Mutating a minibinder against a histidine-containing phosphotransfer protein

Our target was the histidine-containing phosphotransfer protein of Turnera subulata.

Target: MVGINIRLQQTNFIKHLQDQGILDNNFNNFLSLRIENPGLVVEVIAGFIHNSDTTISELNDQLHADDLDFAKVGHYVHQLKGSSASIGGYRMVLEVLGLRDGCYEGDRNKCFEAFEKVKEEYQILKENLVIISEVQQLEQTLMANVAARRARA

Starting minibinder: RRRRKYRRLREQFRQNFRRYRDDDDDDDYDDDDFLRFFRDVYRRVARRDGEDVDDDDFRSLFR

The two are predicted to dock like this:
């Protein structure tokens, strides 16, 4: 059956992301919650992308404002740290911490350089999380089909 | 209980977040950093499942 193959493919895909540092090793514990909470992973990924898109847009505006306010930048950096760490985006978290350091130092150039790296790592993480979400939705459909066939038997 | 799924999610997010603590001076802000994200996810899941979404229900996850 296709469902067993798709789980192996996703396991291998996630392991590759973990080997590259895009995801941390705790991501598997997060995935295990889907057993009792179908669709949870899809909603977590959707929430992460929405919050991160919004926060990065706000950071871009603050960092390019004529009167750069490091307190406002720091507020959004803490939000981004919270979401990226919660989902287990290891490389993204490291770049967000670099941006935080620039903000603490009041170093405008350091913040700009770190923010570019944050955007790069976020885009990589986002693209891979979309793939995971699509496979999760497929898995849910296949498991629902199997359950429906067994109920008729 | 129904709220067990949200408590497990909250604890998983908190555990993940704690892996990236780098300074002890940020302890008070660490809880705020993940709570905003967790609240948004809680609301998304509750709406998908047709559950009420209010502050009392959310606060009960921390007791």
């Amino acid at each position: 059956m296709v469902g067993i193959n798709i789980r192996l493919q996703q396991t291998n895909f996630i392991k590759h992301l973990q080997d590259q540092g895009i995801l941390d090793n705790n991501f598997n514990n997060f995935l295990s919650l889907r057993i009792e909470n179908p669709g949870l992973v899809v909603e977590v990924i959707a929430g992460f992308i929405h919050n991160s898109d919004t926060t990065i847009s706000e950071l871009n505006d603050q960092l390019h404002a004529d009167d750069l306010d490091f307190a406002k930048v720091g507020h959004y950096v803490h939000q981004l740290k919270g979401s990226s760490a919660s989902i287990g985006g290891y490389r993204m978290v490291l770049e967000v911490l670099g941006l935080r350091d620039g903000c603490y130092e009041g170093d405008r150039n350091k913040c700009f350089e770190a923010f570019e790296k944050v955007k790069e790592e976020y885009q990589i993480l986002k693209e891979n999380l979309v793939i995971i979400s699509e496979v999760q939705q497929l898995e849910q459909t296949l498991m629902a089909n199997v359950a429906a066939r067994r109920a008729r038997a | 209980r129904r709220r067990r799924k949200y408590r497990r999610l909250r604890e998983q997010f908190r555990q993940n977040f704690r892996r990236y603590r780098d300074d002890d001076d940020d302890d008070d802000y660490d809880d705020d950093d993940f709570l905003r994200f967790f609240r948004d996810v809680y609301r998304r899941v509750a709406r998908r499942d047709g559950e009420d979404v209010d502050d009392d229900d959310f606060r009960s996850l921390f007791r």

Every structure here, and every verdict on whether binding rose, fell or held, was computed rather than measured.

Round 1. We began with K5E+L9H+D23E in the binder's first helix. K5 had touched target N37, L9 had rested on target F30, L33 and L40, and D23 had no steady partner. Incorporating these mutations was predicted to reduce affinity. No reliable pose emerged. A polar histidine may have suited that greasy patch poorly, but we could not separate the three effects.

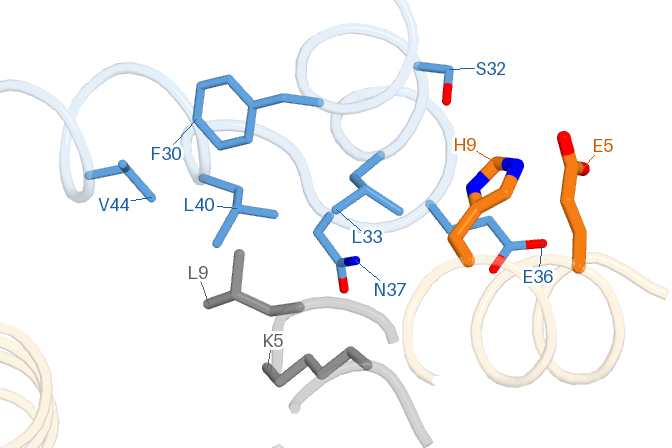
L9H and K5E near target F30, L33, N37 and L40, with old side chains gray, new ones orange and target residues blue, as in every close-up. Throughout, dashed lines are the polar contacts of just the one model drawn; the text goes by what most predictions agree on, which may be fewer bonds.

Round 2. Next came L9F alone, replacing the leucine against target F30, L33 and L40. Due to L9F, the predicted interaction was undermined. The binder again could not be placed with confidence. Phenylalanine is also hydrophobic, so this site probably cared about leucine's size and shape.

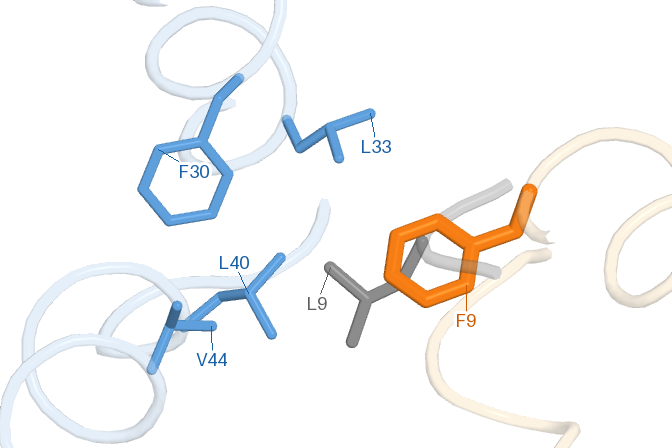
L9F beside target F30, L33, L40 and V44.

Round 3. R36V removed a second-helix arginine that had leaned on target Q79. As a variant of the current lead, still our starting design, it was predicted to bind about equally well. Valine found no lasting partner, suggesting that the arginine's contact had mattered little. We kept the lead.

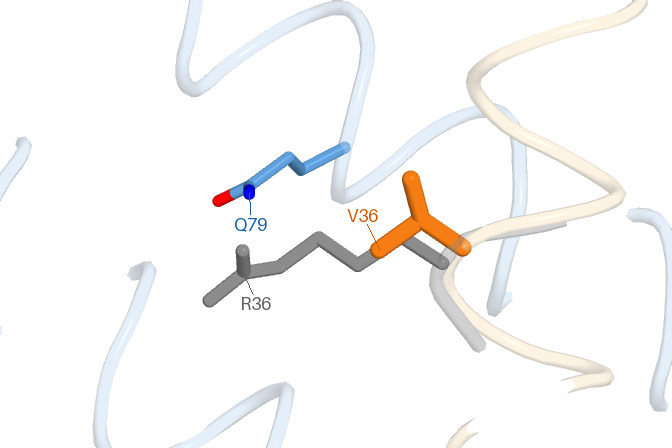
R36V near target Q79.

Round 4. R8V replaced a first-helix arginine that had touched target L33 and formed a salt bridge with target E36. Our model estimated that binding hardly changed. Valine retained the L33 contact, so the salt bridge seemed dispensable. This mutation was not carried forward either.

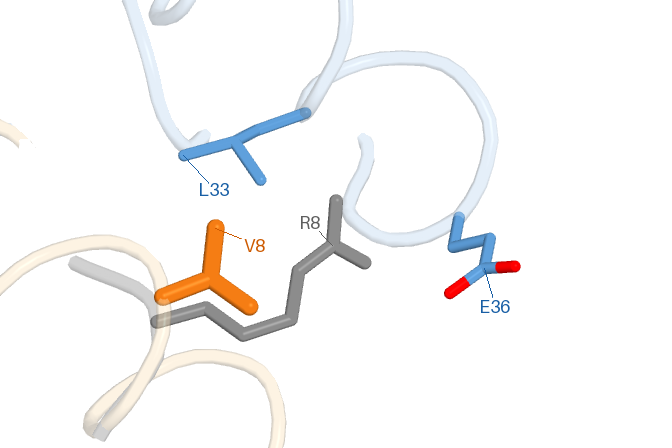
R8V beside target L33 and E36.

Round 5. Q12R+F37I+V45F spanned both helices. Q12 had met target N29, F30 and L33; F37 had met target F48, S83 and S86; and V45 had met target E43. The variant was predicted to bind less tightly than the current lead. Without a trustworthy pose, we could only suspect that losing the F37 ring contributed.

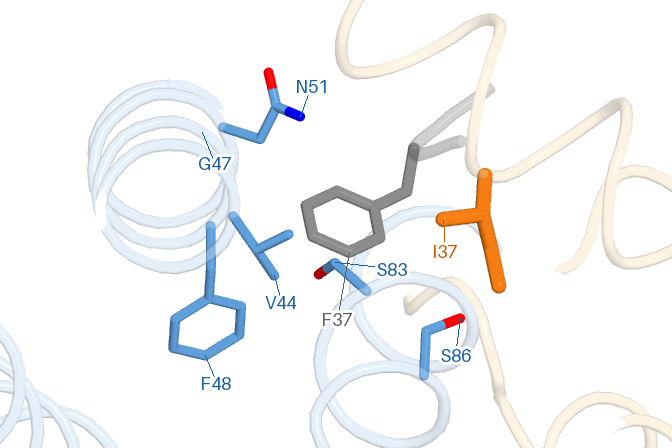
F37I among target V44, F48, S83 and S86.

Round 6. In L9V+Q12M+D22T, the first two positions had shared target F30 and L33, while D22 had formed a salt bridge with target R100. Basically, the combination pushed predicted binding downward. The pose was uncertain. Valine may have underfilled the leucine's place, though either companion could have been responsible.

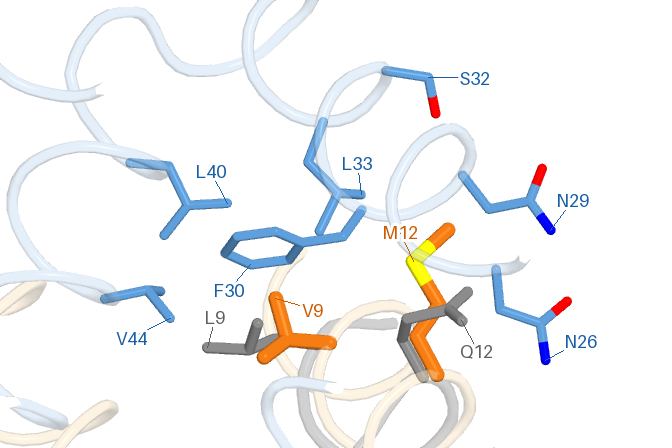
Q12M and L9V near target N29, F30, L33 and L40.

Round 7. Q12V alone replaced the glutamine lying against target N29, F30 and L33. Incorporating it was predicted to boost affinity, and it became the current lead. Valine kept N29 and F30, while the binder's loop residue Y29 gained contact with target H78. A compact, nonpolar side chain plausibly sat more comfortably against the F30 ring.

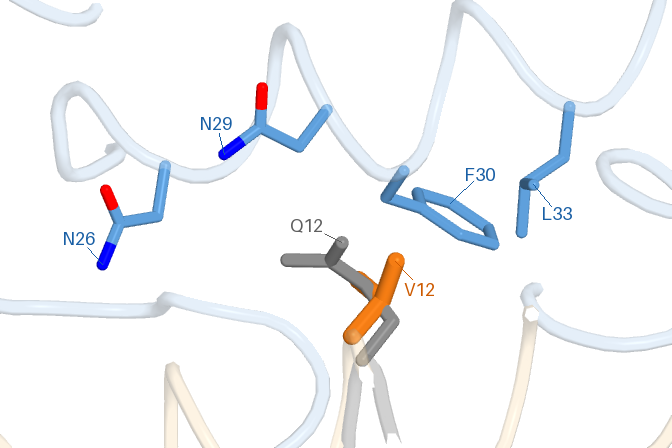
Q12V beside target N29, F30 and L33.

Round 8. We tried Q15R+N16D+Y20W along the first helix. Q15 had grazed target N26 and N29. N16 had hydrogen-bonded to target N26 and the S86 backbone. Y20 had hydrogen-bonded to target D24 and covered target A85, Y90 and V93. Due to these mutations, the modelled interaction weakened. R15 gained a hydrogen bond to target N29 and W20 reached target L97, but the old hydrogen bonds disappeared. Aspartate lacks asparagine's amide donor, which may explain part of the loss.

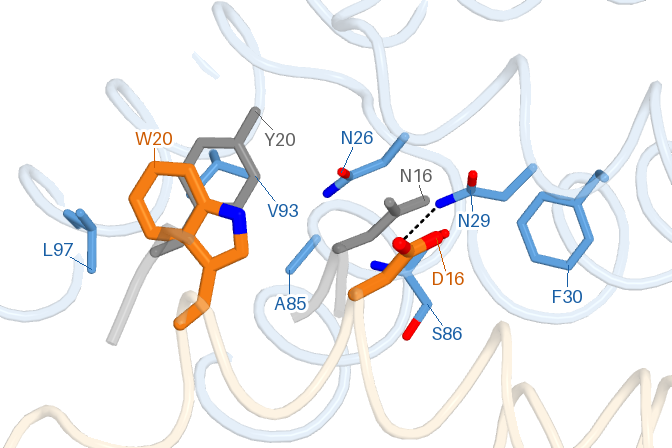
Y20W and N16D near target N26, A85, S86, V93 and L97.

Round 9. For L9Y+V12N+D40L, L9 had been resting on target F30, L33 and V44, V12 on target N29 and F30, and D40 only lightly on target N51. This variant was predicted to be a far weaker binder than the current lead. No dependable pose remained. Putting two polar groups beside target F30, one on a bulky ring, was a plausible cause.

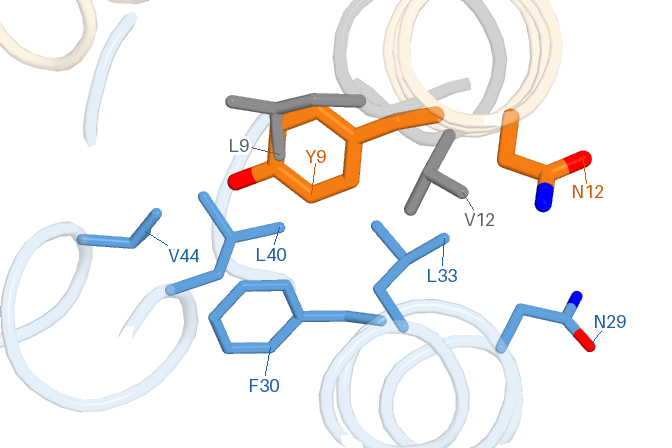
L9Y and V12N near target N29, F30, L33 and V44.

Round 10. R8I+Y20W+F37H altered the arginine paired with target E36, the tyrosine over target A85, Y90 and V93, and the phenylalanine against target F48, S83 and S86. Our model estimated that binding diminished sharply, and it offered no convincing pose. Since position 8 had tolerated valine, the other two mutations were likelier suspects.

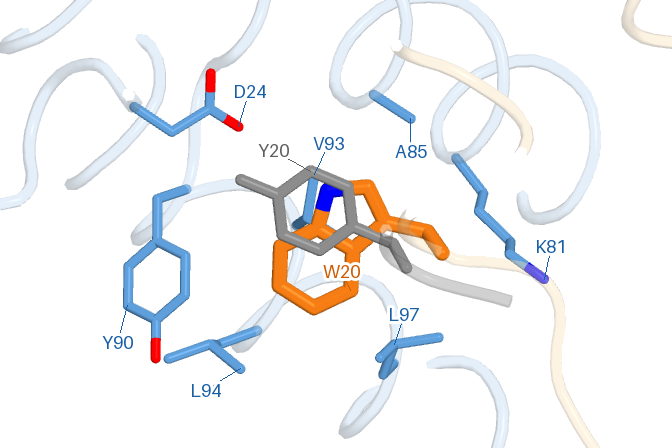
Y20W near target D24, A85, Y90 and V93.

Round 11. R8L+Y20H+R44Y revisited those same R8 and Y20 contacts and added second-helix R44, which had formed a salt bridge with target E43 and lain across target A46 and G47. The complex was predicted to hold together far less tightly than with the current lead. Its geometry was too uncertain for contacts to explain why.

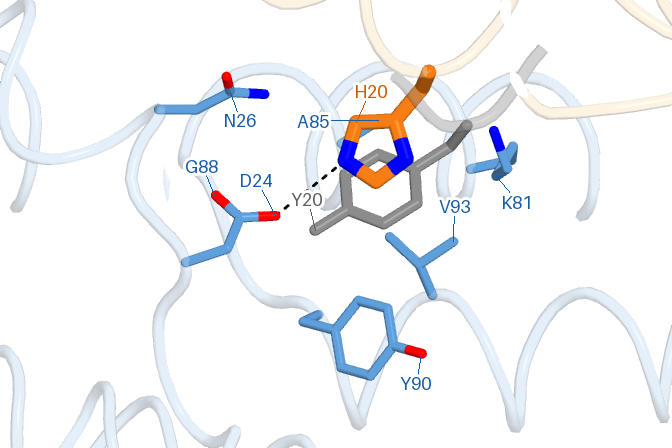
Y20H near target D24, A85, Y90 and V93.

Round 12. K5F replaced an early first-helix lysine that had touched only target N37. Basically, it pushed predicted binding strongly upward, giving us a new lead. The ring contacted target L33, E36, N37 and L40, and binder L9 shifted from target V44 to L40. Phenylalanine probably covered hydrophobic surface that the charged lysine had left unused.

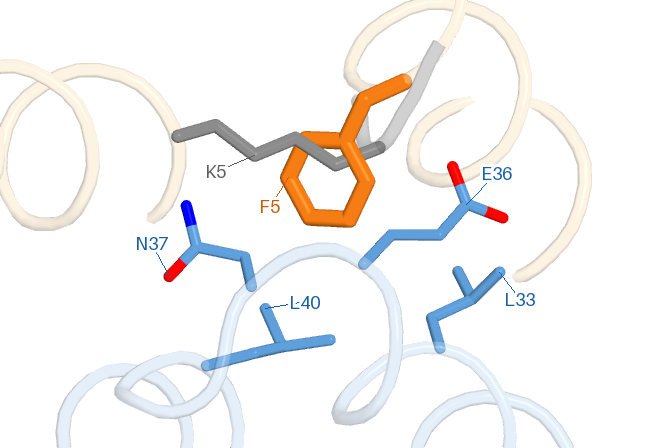
K5F against target L33, E36, N37 and L40.

Round 13. Y20A+D24I+Y29W reworked the end of the first helix and the loop. Y20 had contacted target D24, A85, Y90 and V93. The binder's own D24 had brushed target R100 and Y104, and Y29 had touched target H78. Incorporating the trio was predicted to raise affinity, so we carried it forward. A20 kept only target A85, I24 took up target V93, L94 and L97, and W29 met target K81, A85 and V93. Shrinking position 20 may have made room for the other two, although none was tested alone.

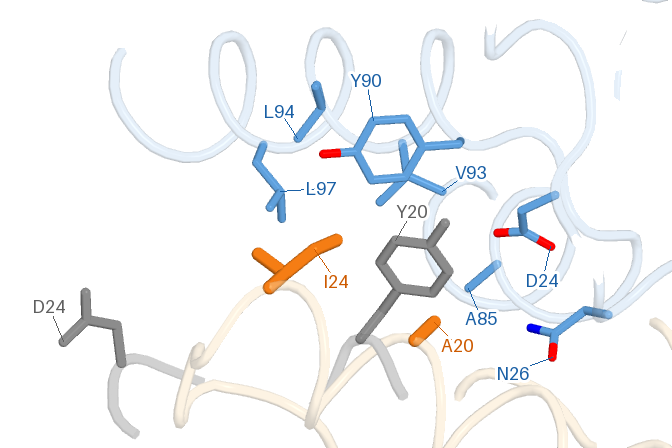
Y20A and D24I near target A85, Y90, V93, L94 and L97.

Round 14. Then came F17Y+R36P+D49N. First-helix F17 had rested on target G82, while R36 and D49 had hydrogen-bonded to target Q79 and N37, respectively. The predicted interaction was essentially undisturbed by these mutations, and the lead stayed. Y17 added target K81 and A85, but both hydrogen bonds were lost. Gains and losses may have cancelled, especially as proline can strain a helix.

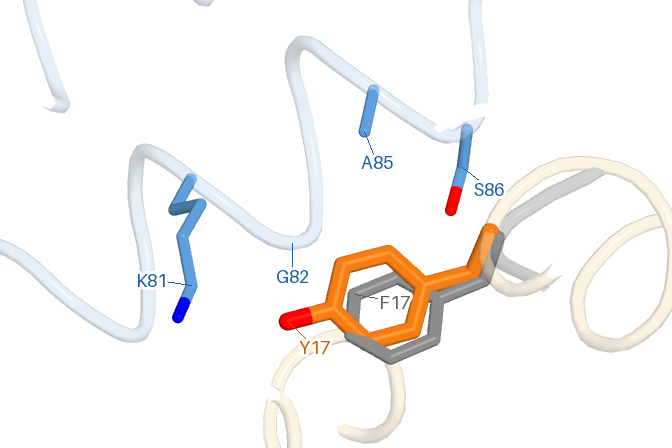
F17Y beside target K81, G82 and A85.

Round 15. F17Y+D25G+D26L combined that same phenylalanine site over target G82 with two loop positions. D25 had no regular partner, and D26 had formed a salt bridge with target R100. This variant was predicted to be a stronger binder than the current lead, and replaced it. Y17 again spanned target K81, G82 and A85, G25 stayed free, and L26 settled on target L97. Extra nonpolar contact may have outweighed the salt bridge, but the credit belonged to the set.

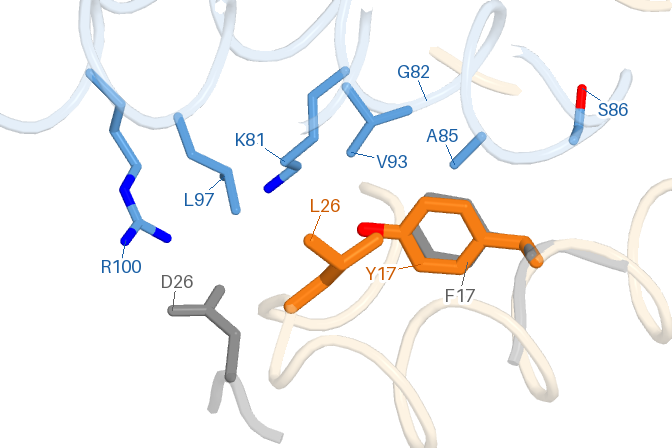
F17Y and D26L near target K81, G82, A85, L97 and R100.

Round 16. In R19Y+R36H+R44Y, R19 had skimmed target N26 and N29, R36 had skimmed target H75 and Q79, and R44 had lain on target E43, A46 and G47. Our model estimated that binding fell steeply. Y19 touched target N26, H36 touched target Q79, and Y44 traded target E43 for H50. These contacts did not readily explain so large a drop. Removing positive charge near E43 may have hurt, since R44Y also featured in round 11, but it was never isolated.

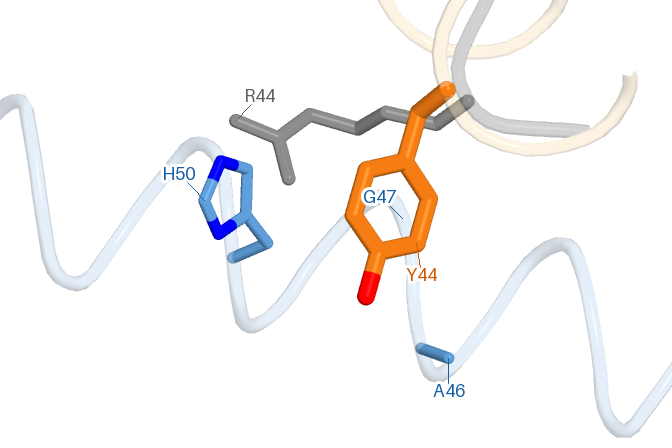
R44Y beside target A46, G47 and H50.

The best design was therefore the lead from round 15, carrying K5F+Q12V+F17Y+Y20A+D24I+D25G+D26L+Y29W. It had a confidently modelled interface and was predicted to bind far better than the start.

Final minibinder: RRRRFYRRLREVFRQNYRRARDDIGLDDWDDDDFLRFFRDVYRRVARRDGEDVDDDDFRSLFR

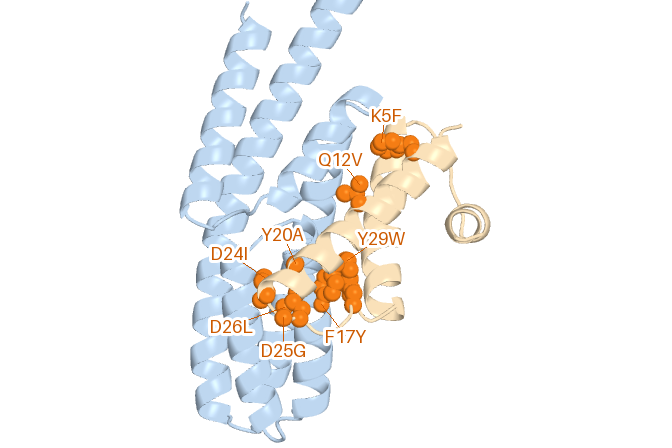
The final complex, with the target pale blue, the binder pale orange and side chains that differ from the start as orange spheres.

So what did this target want? The predictions favored nonpolar cover over target F30, L33 and L40: an aromatic ring at binder position 5, leucine at 9 and compact valine at 12, with F13 alongside. They also favored small A20 together with hydrophobic I24, L26, W29 and Y17, spread over the target surface from K81 to L97, though that support came only from combinations.

The favored design retained the binder's N16 for hydrogen bonds, F37 against target F48, and R44 and R48 beside acidic target E43. Binder positions 8 and 36 each tolerated valine. The predictions argued against replacing L9 and, more tentatively, against polar or long side chains at 12, tryptophan or histidine at 20, aspartate at 16, losing F37, and tyrosine at 44.